# Antibody contacts on the H15 domain of Dictyostelium histone H1

This site on the H15 domain of Dictyostelium discoideum histone H1 is mostly helical and chemically mixed. Small side chains lie among aromatic rings, hydrogen-bonding groups and charges of both signs, so an antibody Fv must cover nonpolar surface without leaving polar groups buried and unpaired.

Target sequence: NHPTYQVMISTAIAHYKDRTGSSQPAIIKYIEANYNVAPDTFKTQLKLALKRLVAKGTLTMVKASYKLSE

Starting Fv: VH: EVQLVQSGAEVKKPGESLKISCKGSGYTSSYYPIGWVRQMPGKGLEWMGYIIPKFGYSRYSEKFKVQVTISADKSISTAYLQWSSLKASDTAMYYCARPALGASGIHTYAVWGQGTLVTVSS VL: DIVMTQTPLSLSVTPGQPASISCRSSQSLQNKYGTNRLHWYLQKPGQSPQLLIYEASNRASGVPDRFSGSGSGTDFTLKISRVEAEDVGVYYCMQGLQVPPTFGQGTKVEIK

Predicted starting complex, target first:
Amino acid sequence: NHPTYQVMISTAIAHYKDRTGSSQPAIIKYIEANYNVAPDTFKTQLKLALKRLVAKGTLTMVKASYKLSE
Amino acid sequence: EVQLVQSGAEVKKPGESLKISCKGSGYTSSYYPIGWVRQMPGKGLEWMGYIIPKFGYSRYSEKFKVQVTISADKSISTAYLQWSSLKASDTAMYYCARPALGASGIHTYAVWGQGTLVTVSS
Amino acid sequence: DIVMTQTPLSLSVTPGQPASISCRSSQSLQNKYGTNRLHWYLQKPGQSPQLLIYEASNRASGVPDRFSGSGSGTDFTLKISRVEAEDVGVYYCMQGLQVPPTFGQGTKVEIK
Repeated sequence: NHPTYQVMISTAIAHYKDRTGSSQPAIIKYIEANYNVAPDTFKTQLKLALKRLVAKGTLTMVKASYKLSE
Repeated sequence: EVQLVQSGAEVKKPGESLKISCKGSGYTSSYYPIGWVRQMPGKGLEWMGYIIPKFGYSRYSEKFKVQVTISADKSISTAYLQWSSLKASDTAMYYCARPALGASGIHTYAVWGQGTLVTVSS
Repeated sequence: DIVMTQTPLSLSVTPGQPASISCRSSQSLQNKYGTNRLHWYLQKPGQSPQLLIYEASNRASGVPDRFSGSGSGTDFTLKISRVEAEDVGVYYCMQGLQVPPTFGQGTKVEIK
């Protein structure tokens, strides 16, 4: 029982407030620490959500890290 | 400095509606959750729910789910707590709270509003 | 819901003496990374709660080092090594592991 992936990912990135963005492992760690996610499917669904959100322009990918788009 | 500024104290009668506010000042982000906590006179702290203003995503304690509405205006980073019909048992201090920047966890409440006292009596 | 139980509920302390407050949870507060999602707050008379200790043992910014937290899993302790007059108020533990986050009943600390 958790919010959408967009909500969880965006909150994680905002929480870290890293100048260089947040890596996928950092986002995973934050989400697993704060939300009840299904362990068997979560990482796969997260990877797909990151791809979709970059494609939509909701996130900007810089090297291996993700930032909230402005 | 980050601060949460709440609307002023309210004196109401049973059956009246009420909407109180909690606004971030200084640096703030609509991505951060804002939680609401009730403290009845002489009692402890009770978590009511939270909202993430950017998305309008909210979660409620089951105790409060049908008693109040939590909403937000993301454009001004303001959260609201609303009753459609107040009862005398709603008399309490109401706090908003949120995590500080860089703090771990969405419930590590490092920043608190000053509180809004709501008094409901005939 | 995770039930948080504090003992004692009231504590009367001579200035300069130590104080200890216990918090027990109905289930483990450790997440999968071993982090204890247990926080301590102080509510001084007439004031909003303020964060003292987060994640069992980390002092929040500006909190004096006479405050320390310890414990893991289901049993946690807040210690004040030398109680001062400004330390009076009600202390709450809170779990932030699951929704809804829940508070202990509070421990009122007074000066004799």

All structures and outcomes here are computed, and none is measured. Numbering is sequential along each chain and follows no antibody scheme. Binder residues are marked VH or VL, and unmarked residues belong to the target. Each variant is compared with its parent, the best design at that point.

## CDR-H1, CDR-H2 and the light-chain edge

VH p.Tyr31Phe with p.Tyr32Asn is flagged as making little difference to predicted affinity. VH Phe31 covers Ser10, Ala14 and Leu68 as the tyrosine does, suggesting that the ring matters more than its hydroxyl. VH Asn32 gives up both packing and a hydrogen bond at Ala14, while VH Leu101 gains contact with Lys17. The parent stays.

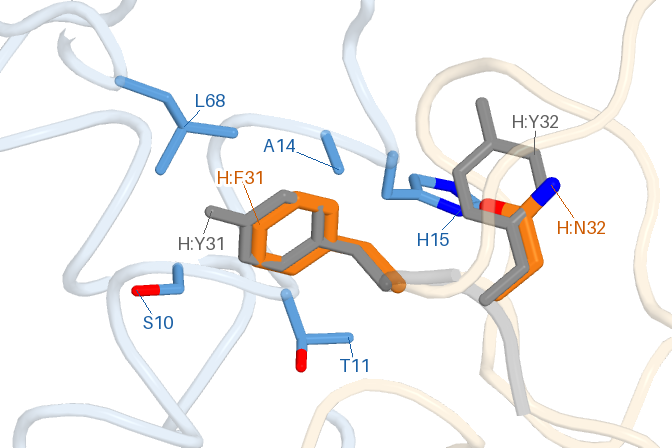
VH p.Tyr31Phe and p.Tyr32Asn beside target Ser10, Ala14 and Leu68, with old side chains gray, new ones orange and target residues blue. Only one of the repeated predictions is pictured each time, with dashes for its possible hydrogen bonds; the text follows the consensus of the predictions, so the two can differ.

For VH p.Ile52Leu with VL p.Lys32Phe, the predicted binding outlook is negative. VL Lys32 forms a salt bridge with Glu32, whereas phenylalanine lies along Asn36 to Pro39 in a shifted pose. VH Leu52 reaches Pro3 and Val7, but VH Phe55 loses Ser10 and VH Tyr57 loses Pro3. The new contacts apparently do not repay the lost charge pair and packing, and neither mutation is kept.

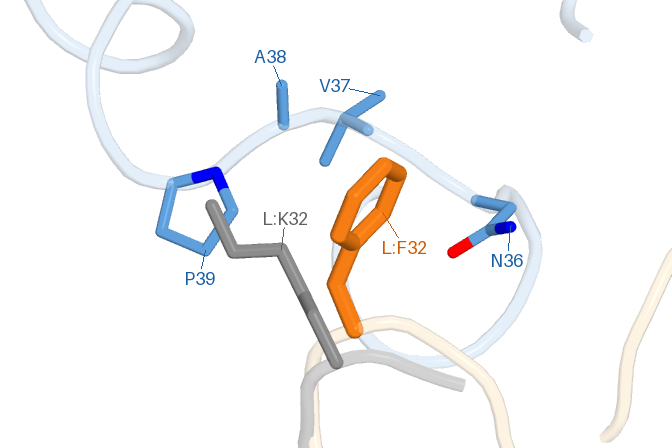
VL p.Lys32Phe near target Asn36 to Pro39, with the old binder laid onto the new pose.

## CDR-H3 and the surface around target His15 and Tyr30

The likely effect of VH p.Leu101Ser with p.Ser104Ile is stronger predicted binding. VH Ser104 only grazes His15, but isoleucine rests against Lys29 and Tyr30 and makes a backbone hydrogen bond to Asn34. VH position 101 goes from no stable contact to a light touch on His15 and Lys17. Hydrocarbon packing against the lysine stem and tyrosine ring is a plausible cause, though the mutations are not tested separately. Both enter the parent.

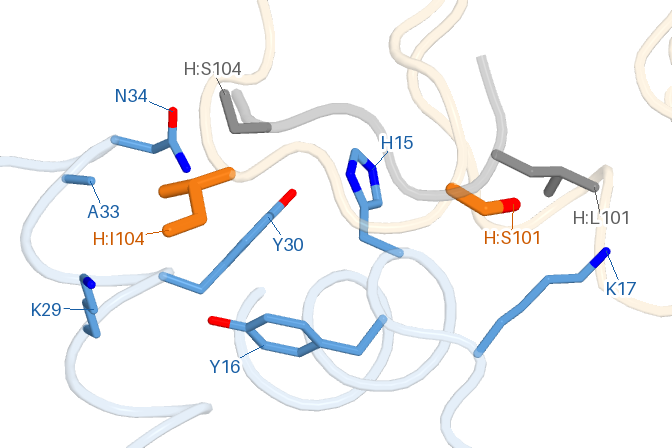
VH p.Ser104Ile and p.Leu101Ser with target His15, Lys17, Lys29, Tyr30 and Asn34.

With VH p.Ile52Ser and p.Ser101Tyr included, the binder is expected to fall far below the parent. There, VH Ile52 sits against Thr11 and VH Ser101 skims His15 and Lys17. The variant has no reliable pose, so lost packing and crowding by the larger ring are only guesses. The pair is dropped.

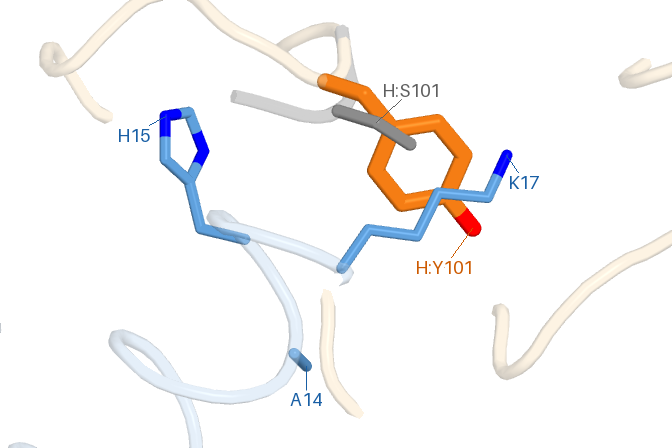
VH p.Ser101Tyr beside target Ala14, His15 and Lys17.

Under VH p.Tyr32Arg and p.Ala103Ser, predicted binding is preserved. The arginine settles on Ala14, which the tyrosine only brushes in this parent, but brings positive charge near Lys17. VH position 103 loses its backbone hydrogen bond to His15. VH Gly102 and VH Ile104 bond there instead, the latter leaving Lys29, Tyr30 and Asn34. Gains and losses seem to cancel, and the parent stays.

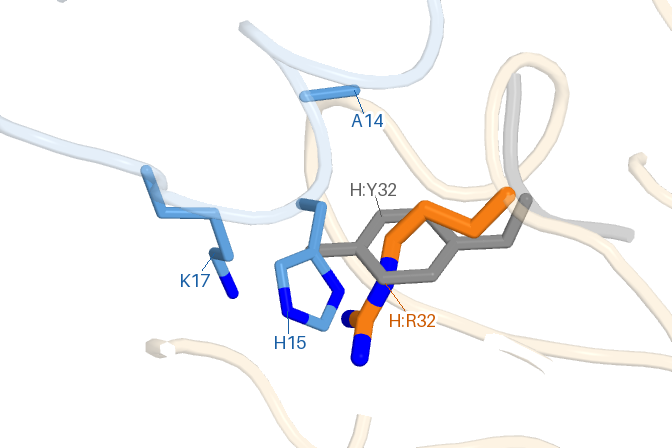
VH p.Tyr32Arg beside target Ala14, His15 and Lys17.

Against the parent, the VH p.Ile106Met variant is predicted to bind slightly tighter. Both residues contact Asn34 and Tyr35 and make a backbone hydrogen bond to Asn34. The contacts do not explain the gain, although flexible, unbranched methionine may fit more comfortably. It is carried forward.

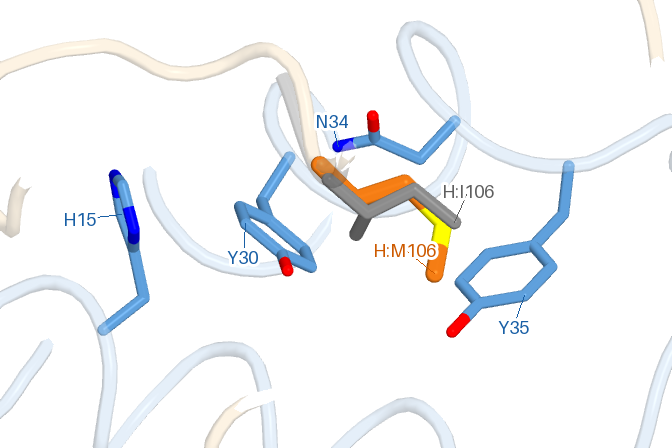
VH p.Ile106Met among target His15, Tyr30, Asn34 and Tyr35.

## Packing across the heavy-chain loops

VH p.Tyr57Ile with p.Ile104Asn is flagged for a large predicted affinity loss. The pair removes the ring on Pro3 and puts a polar amide where isoleucine meets Lys29 and Tyr30. Weakening two packing sites together could account for the result, but no dependable pose is available to check this. Neither mutation is kept.

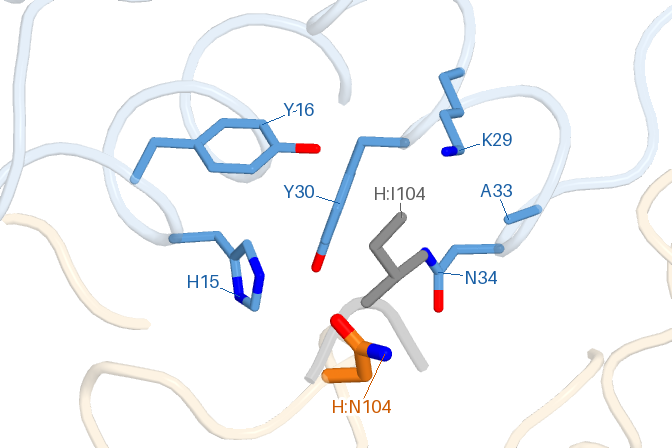
VH p.Ile104Asn with target Lys29, Tyr30, Ala33 and Asn34.

For VH p.Tyr31Arg with p.Phe55Asn, the computed binding outlook is strongly negative. In the parent, VH Tyr31 covers Ser10, Ala14 and Leu68, and VH Phe55 covers Gln6, Val7 and Ser10. Broad rings probably suit this helix face better than charged or small polar groups. The variant cannot be placed with confidence and is discarded.

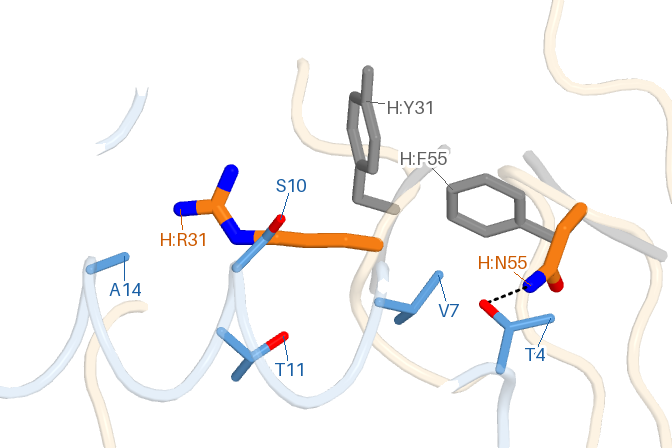
VH p.Tyr31Arg and p.Phe55Asn near target Val7, Ser10 and Ala14, with the old binder laid onto the new pose.

The expected effect of VH p.Ser101Ile with p.Ile104Ala is neither stronger nor weaker binding. Alanine loses the contacts with Lys29, Tyr30 and Asn34, while VH position 101 stays against Lys17. Backbone hydrogen bonding to His15 passes from VH Ala103 to VH Gly102 and VH Gly105. These bonds or the larger VH Ile101 may compensate, so VH Ile104 appears replaceable in some settings. The parent stays.

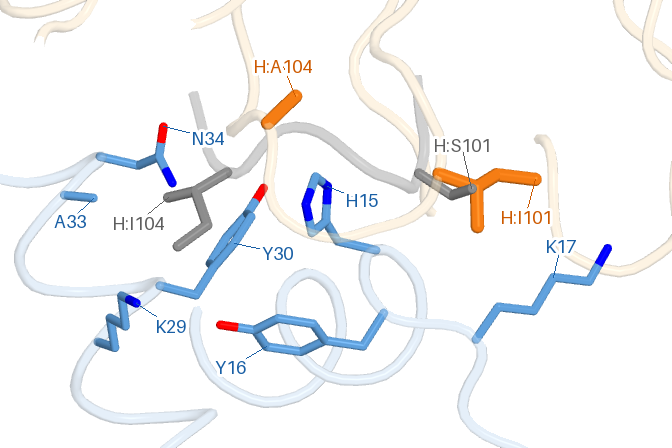
VH p.Ile104Ala and p.Ser101Ile with target His15, Lys17, Lys29 and Tyr30.

Carrying VH p.Ala100Asn, p.Ile104Ala and p.Met106Ala, the binder is predicted to bind far more weakly than the parent. VH Ala100 has only a glancing contact with His15, but the two truncations remove side chains that cover Lys29, Tyr30, Asn34 and Tyr35. Stripping both may leave CDR-H3 too little to hold with, though no trustworthy pose emerges. The set is dropped.

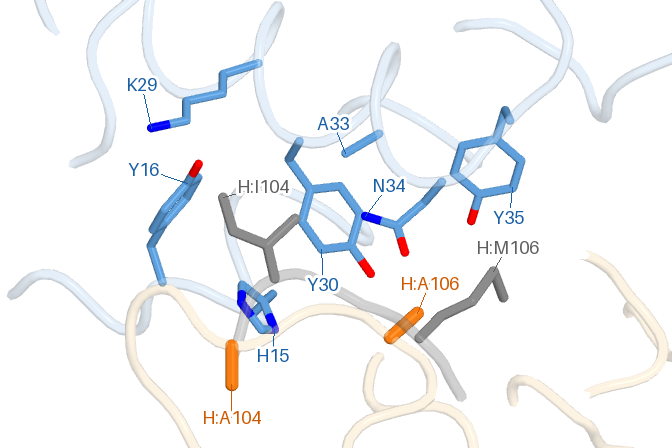
VH p.Ile104Ala and p.Met106Ala with target Lys29, Tyr30, Asn34 and Tyr35.

## Loop positions facing target Ala14 and Asn34

Modelled binding under VH p.Thr28Ala is about unchanged. Threonine lies against Ala14, which alanine scarcely reaches. VH Pro33 gains contact with His15, while hydrogen bonds from VH Ala103 to His15 and from VL Arg37 to Ala33 disappear. The threonine seems to contribute little overall, and the parent is retained.

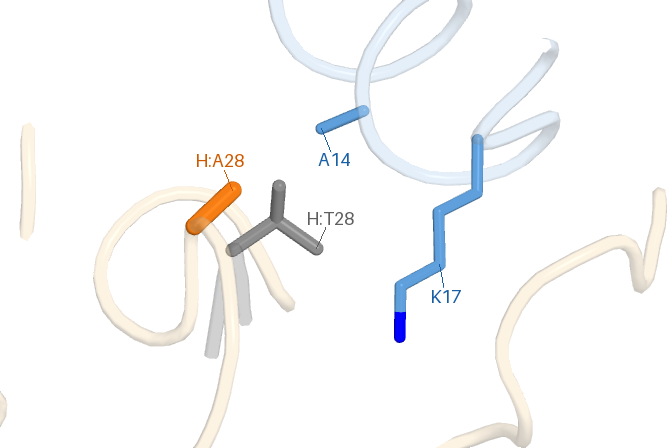
VH p.Thr28Ala beside target Ala14 and Lys17.

Compared with the parent, the variant with VH p.Tyr32Arg, p.Ala103Ser and p.Gly105Ser is predicted to bind tighter. Arginine gives up the tyrosine's packing on Ala14 and His15 and its hydrogen bond to the Ala14 backbone. VH Ser103 keeps the backbone bond to His15, VH Ser105 only skims Asn34 as glycine does, and VL Arg37 gains packing on Ala33. These contacts do not readily explain the gain.

The first two mutations are neutral in their earlier pairing, which hints that replacing glycine steadies the loop. However, the parent has since acquired VH Met106, so the serine's effect is not isolated. All three are carried forward.

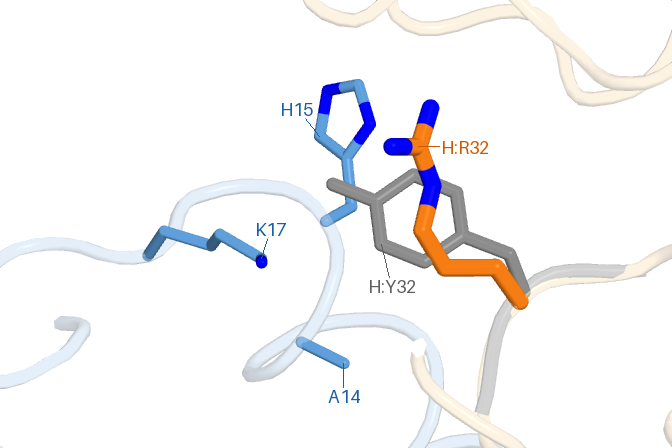
VH p.Tyr32Arg with target Ala14, His15 and Lys17.

VH p.Ser103Gln with p.Ile104Val is flagged for a predicted affinity loss. The backbone bonds to His15 and Asn34 survive, but the shorter valine reaches only Lys29 and Ala33, losing Tyr30. VL Tyr33 also leaves Lys29. Lost packing may outweigh new CDR-H1 contacts, but alanine is tolerated at VH position 104 in another pairing, so glutamine may share the cost. The parent stays.

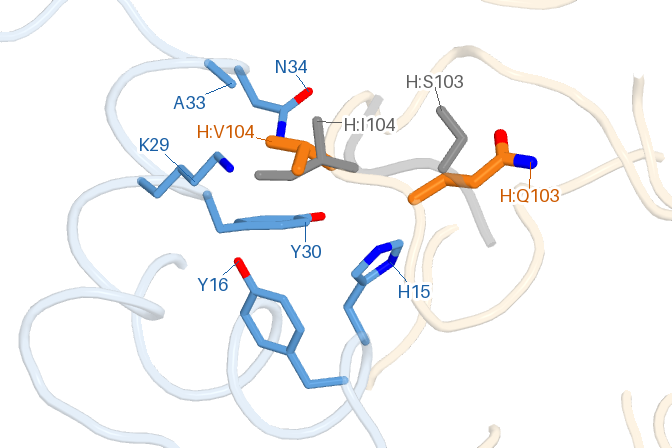
VH p.Ile104Val and p.Ser103Gln with target His15, Lys29, Tyr30 and Ala33.

## Positions near target Thr11 and His15

For VH p.Ile52Val with p.Ala100His, the predicted binding outlook is slightly positive. Valine keeps a faint contact with Thr11 and loses those with Val7 and Tyr35. Histidine, like alanine, hardly meets His15. VH Tyr57 gains packing on Val7, so the benefit may be indirect. Both mutations enter the parent.

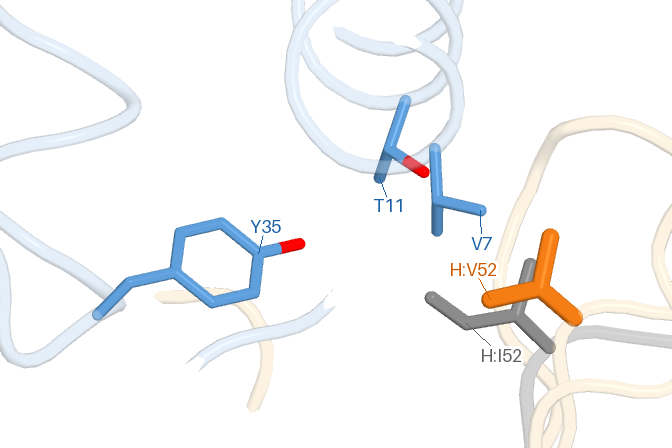
VH p.Ile52Val near target Val7, Thr11 and Tyr35.

The likely effect of VH p.His100Asn is no real change in predicted binding. Either side chain only brushes His15. Elsewhere, CDR-H1 gains contacts with Glu70 and Ala14, while VH Tyr57 loses Val7 and VL Lys32 loses its salt bridge. Histidine itself seems unnecessary at this position, and the parent stays.

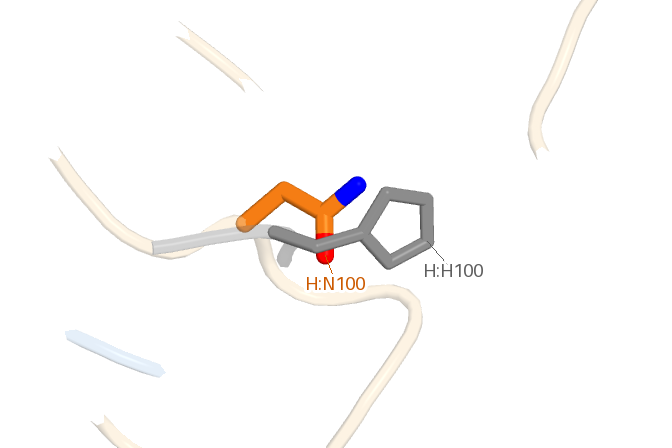
VH p.His100Asn, with no target residue close enough to be drawn.

## The whole interface

The best design carries VH p.Tyr32Arg, p.Ile52Val, p.Ala100His, p.Leu101Ser, p.Ala103Ser, p.Ser104Ile, p.Gly105Ser and p.Ile106Met, with VL unchanged. Its predicted binding is far better than that of the starting Fv, and its interface is modelled with moderate confidence.

Final Fv: VH: EVQLVQSGAEVKKPGESLKISCKGSGYTSSYRPIGWVRQMPGKGLEWMGYIVPKFGYSRYSEKFKVQVTISADKSISTAYLQWSSLKASDTAMYYCARPHSGSISMHTYAVWGQGTLVTVSS VL: DIVMTQTPLSLSVTPGQPASISCRSSQSLQNKYGTNRLHWYLQKPGQSPQLLIYEASNRASGVPDRFSGSGSGTDFTLKISRVEAEDVGVYYCMQGLQVPPTFGQGTKVEIK

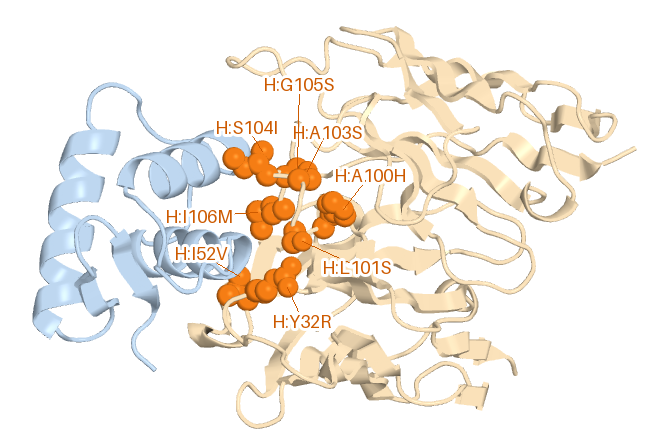
The final complex, with the target pale blue, the binder pale orange and side chains that differ from the start as orange spheres.

The predictions favor nonpolar cover on two patches. On one, aromatic rings at VH positions 31, 55 and 57 cover Pro3, Gln6, Val7, Ser10 and Leu68. On the other, VH Ile104 and VH Met106 lay sizeable hydrophobic side chains across Lys29, Tyr30, Ala33 and Tyr35, while their backbones bond to Asn34. Polar partners complete the edge, with VL Lys32 and VL Tyr33 engaging Glu32, and VL Arg37 bonding to the Ala33 backbone.

VH positions 28, 32 and 100 appear more permissive, and serines at VH positions 103 and 105 are favored in combination with VH Arg32. The losses all come from combined mutations, so individual blame is uncertain. With that limit, the predictions argue against making the main packing residues polar, shortening VH positions 104 and 106 together, pairing VH Ser52 with VH Tyr101 or VH Gln103 with VH Val104, and exchanging VL Lys32 for an aromatic ring alongside VH Leu52.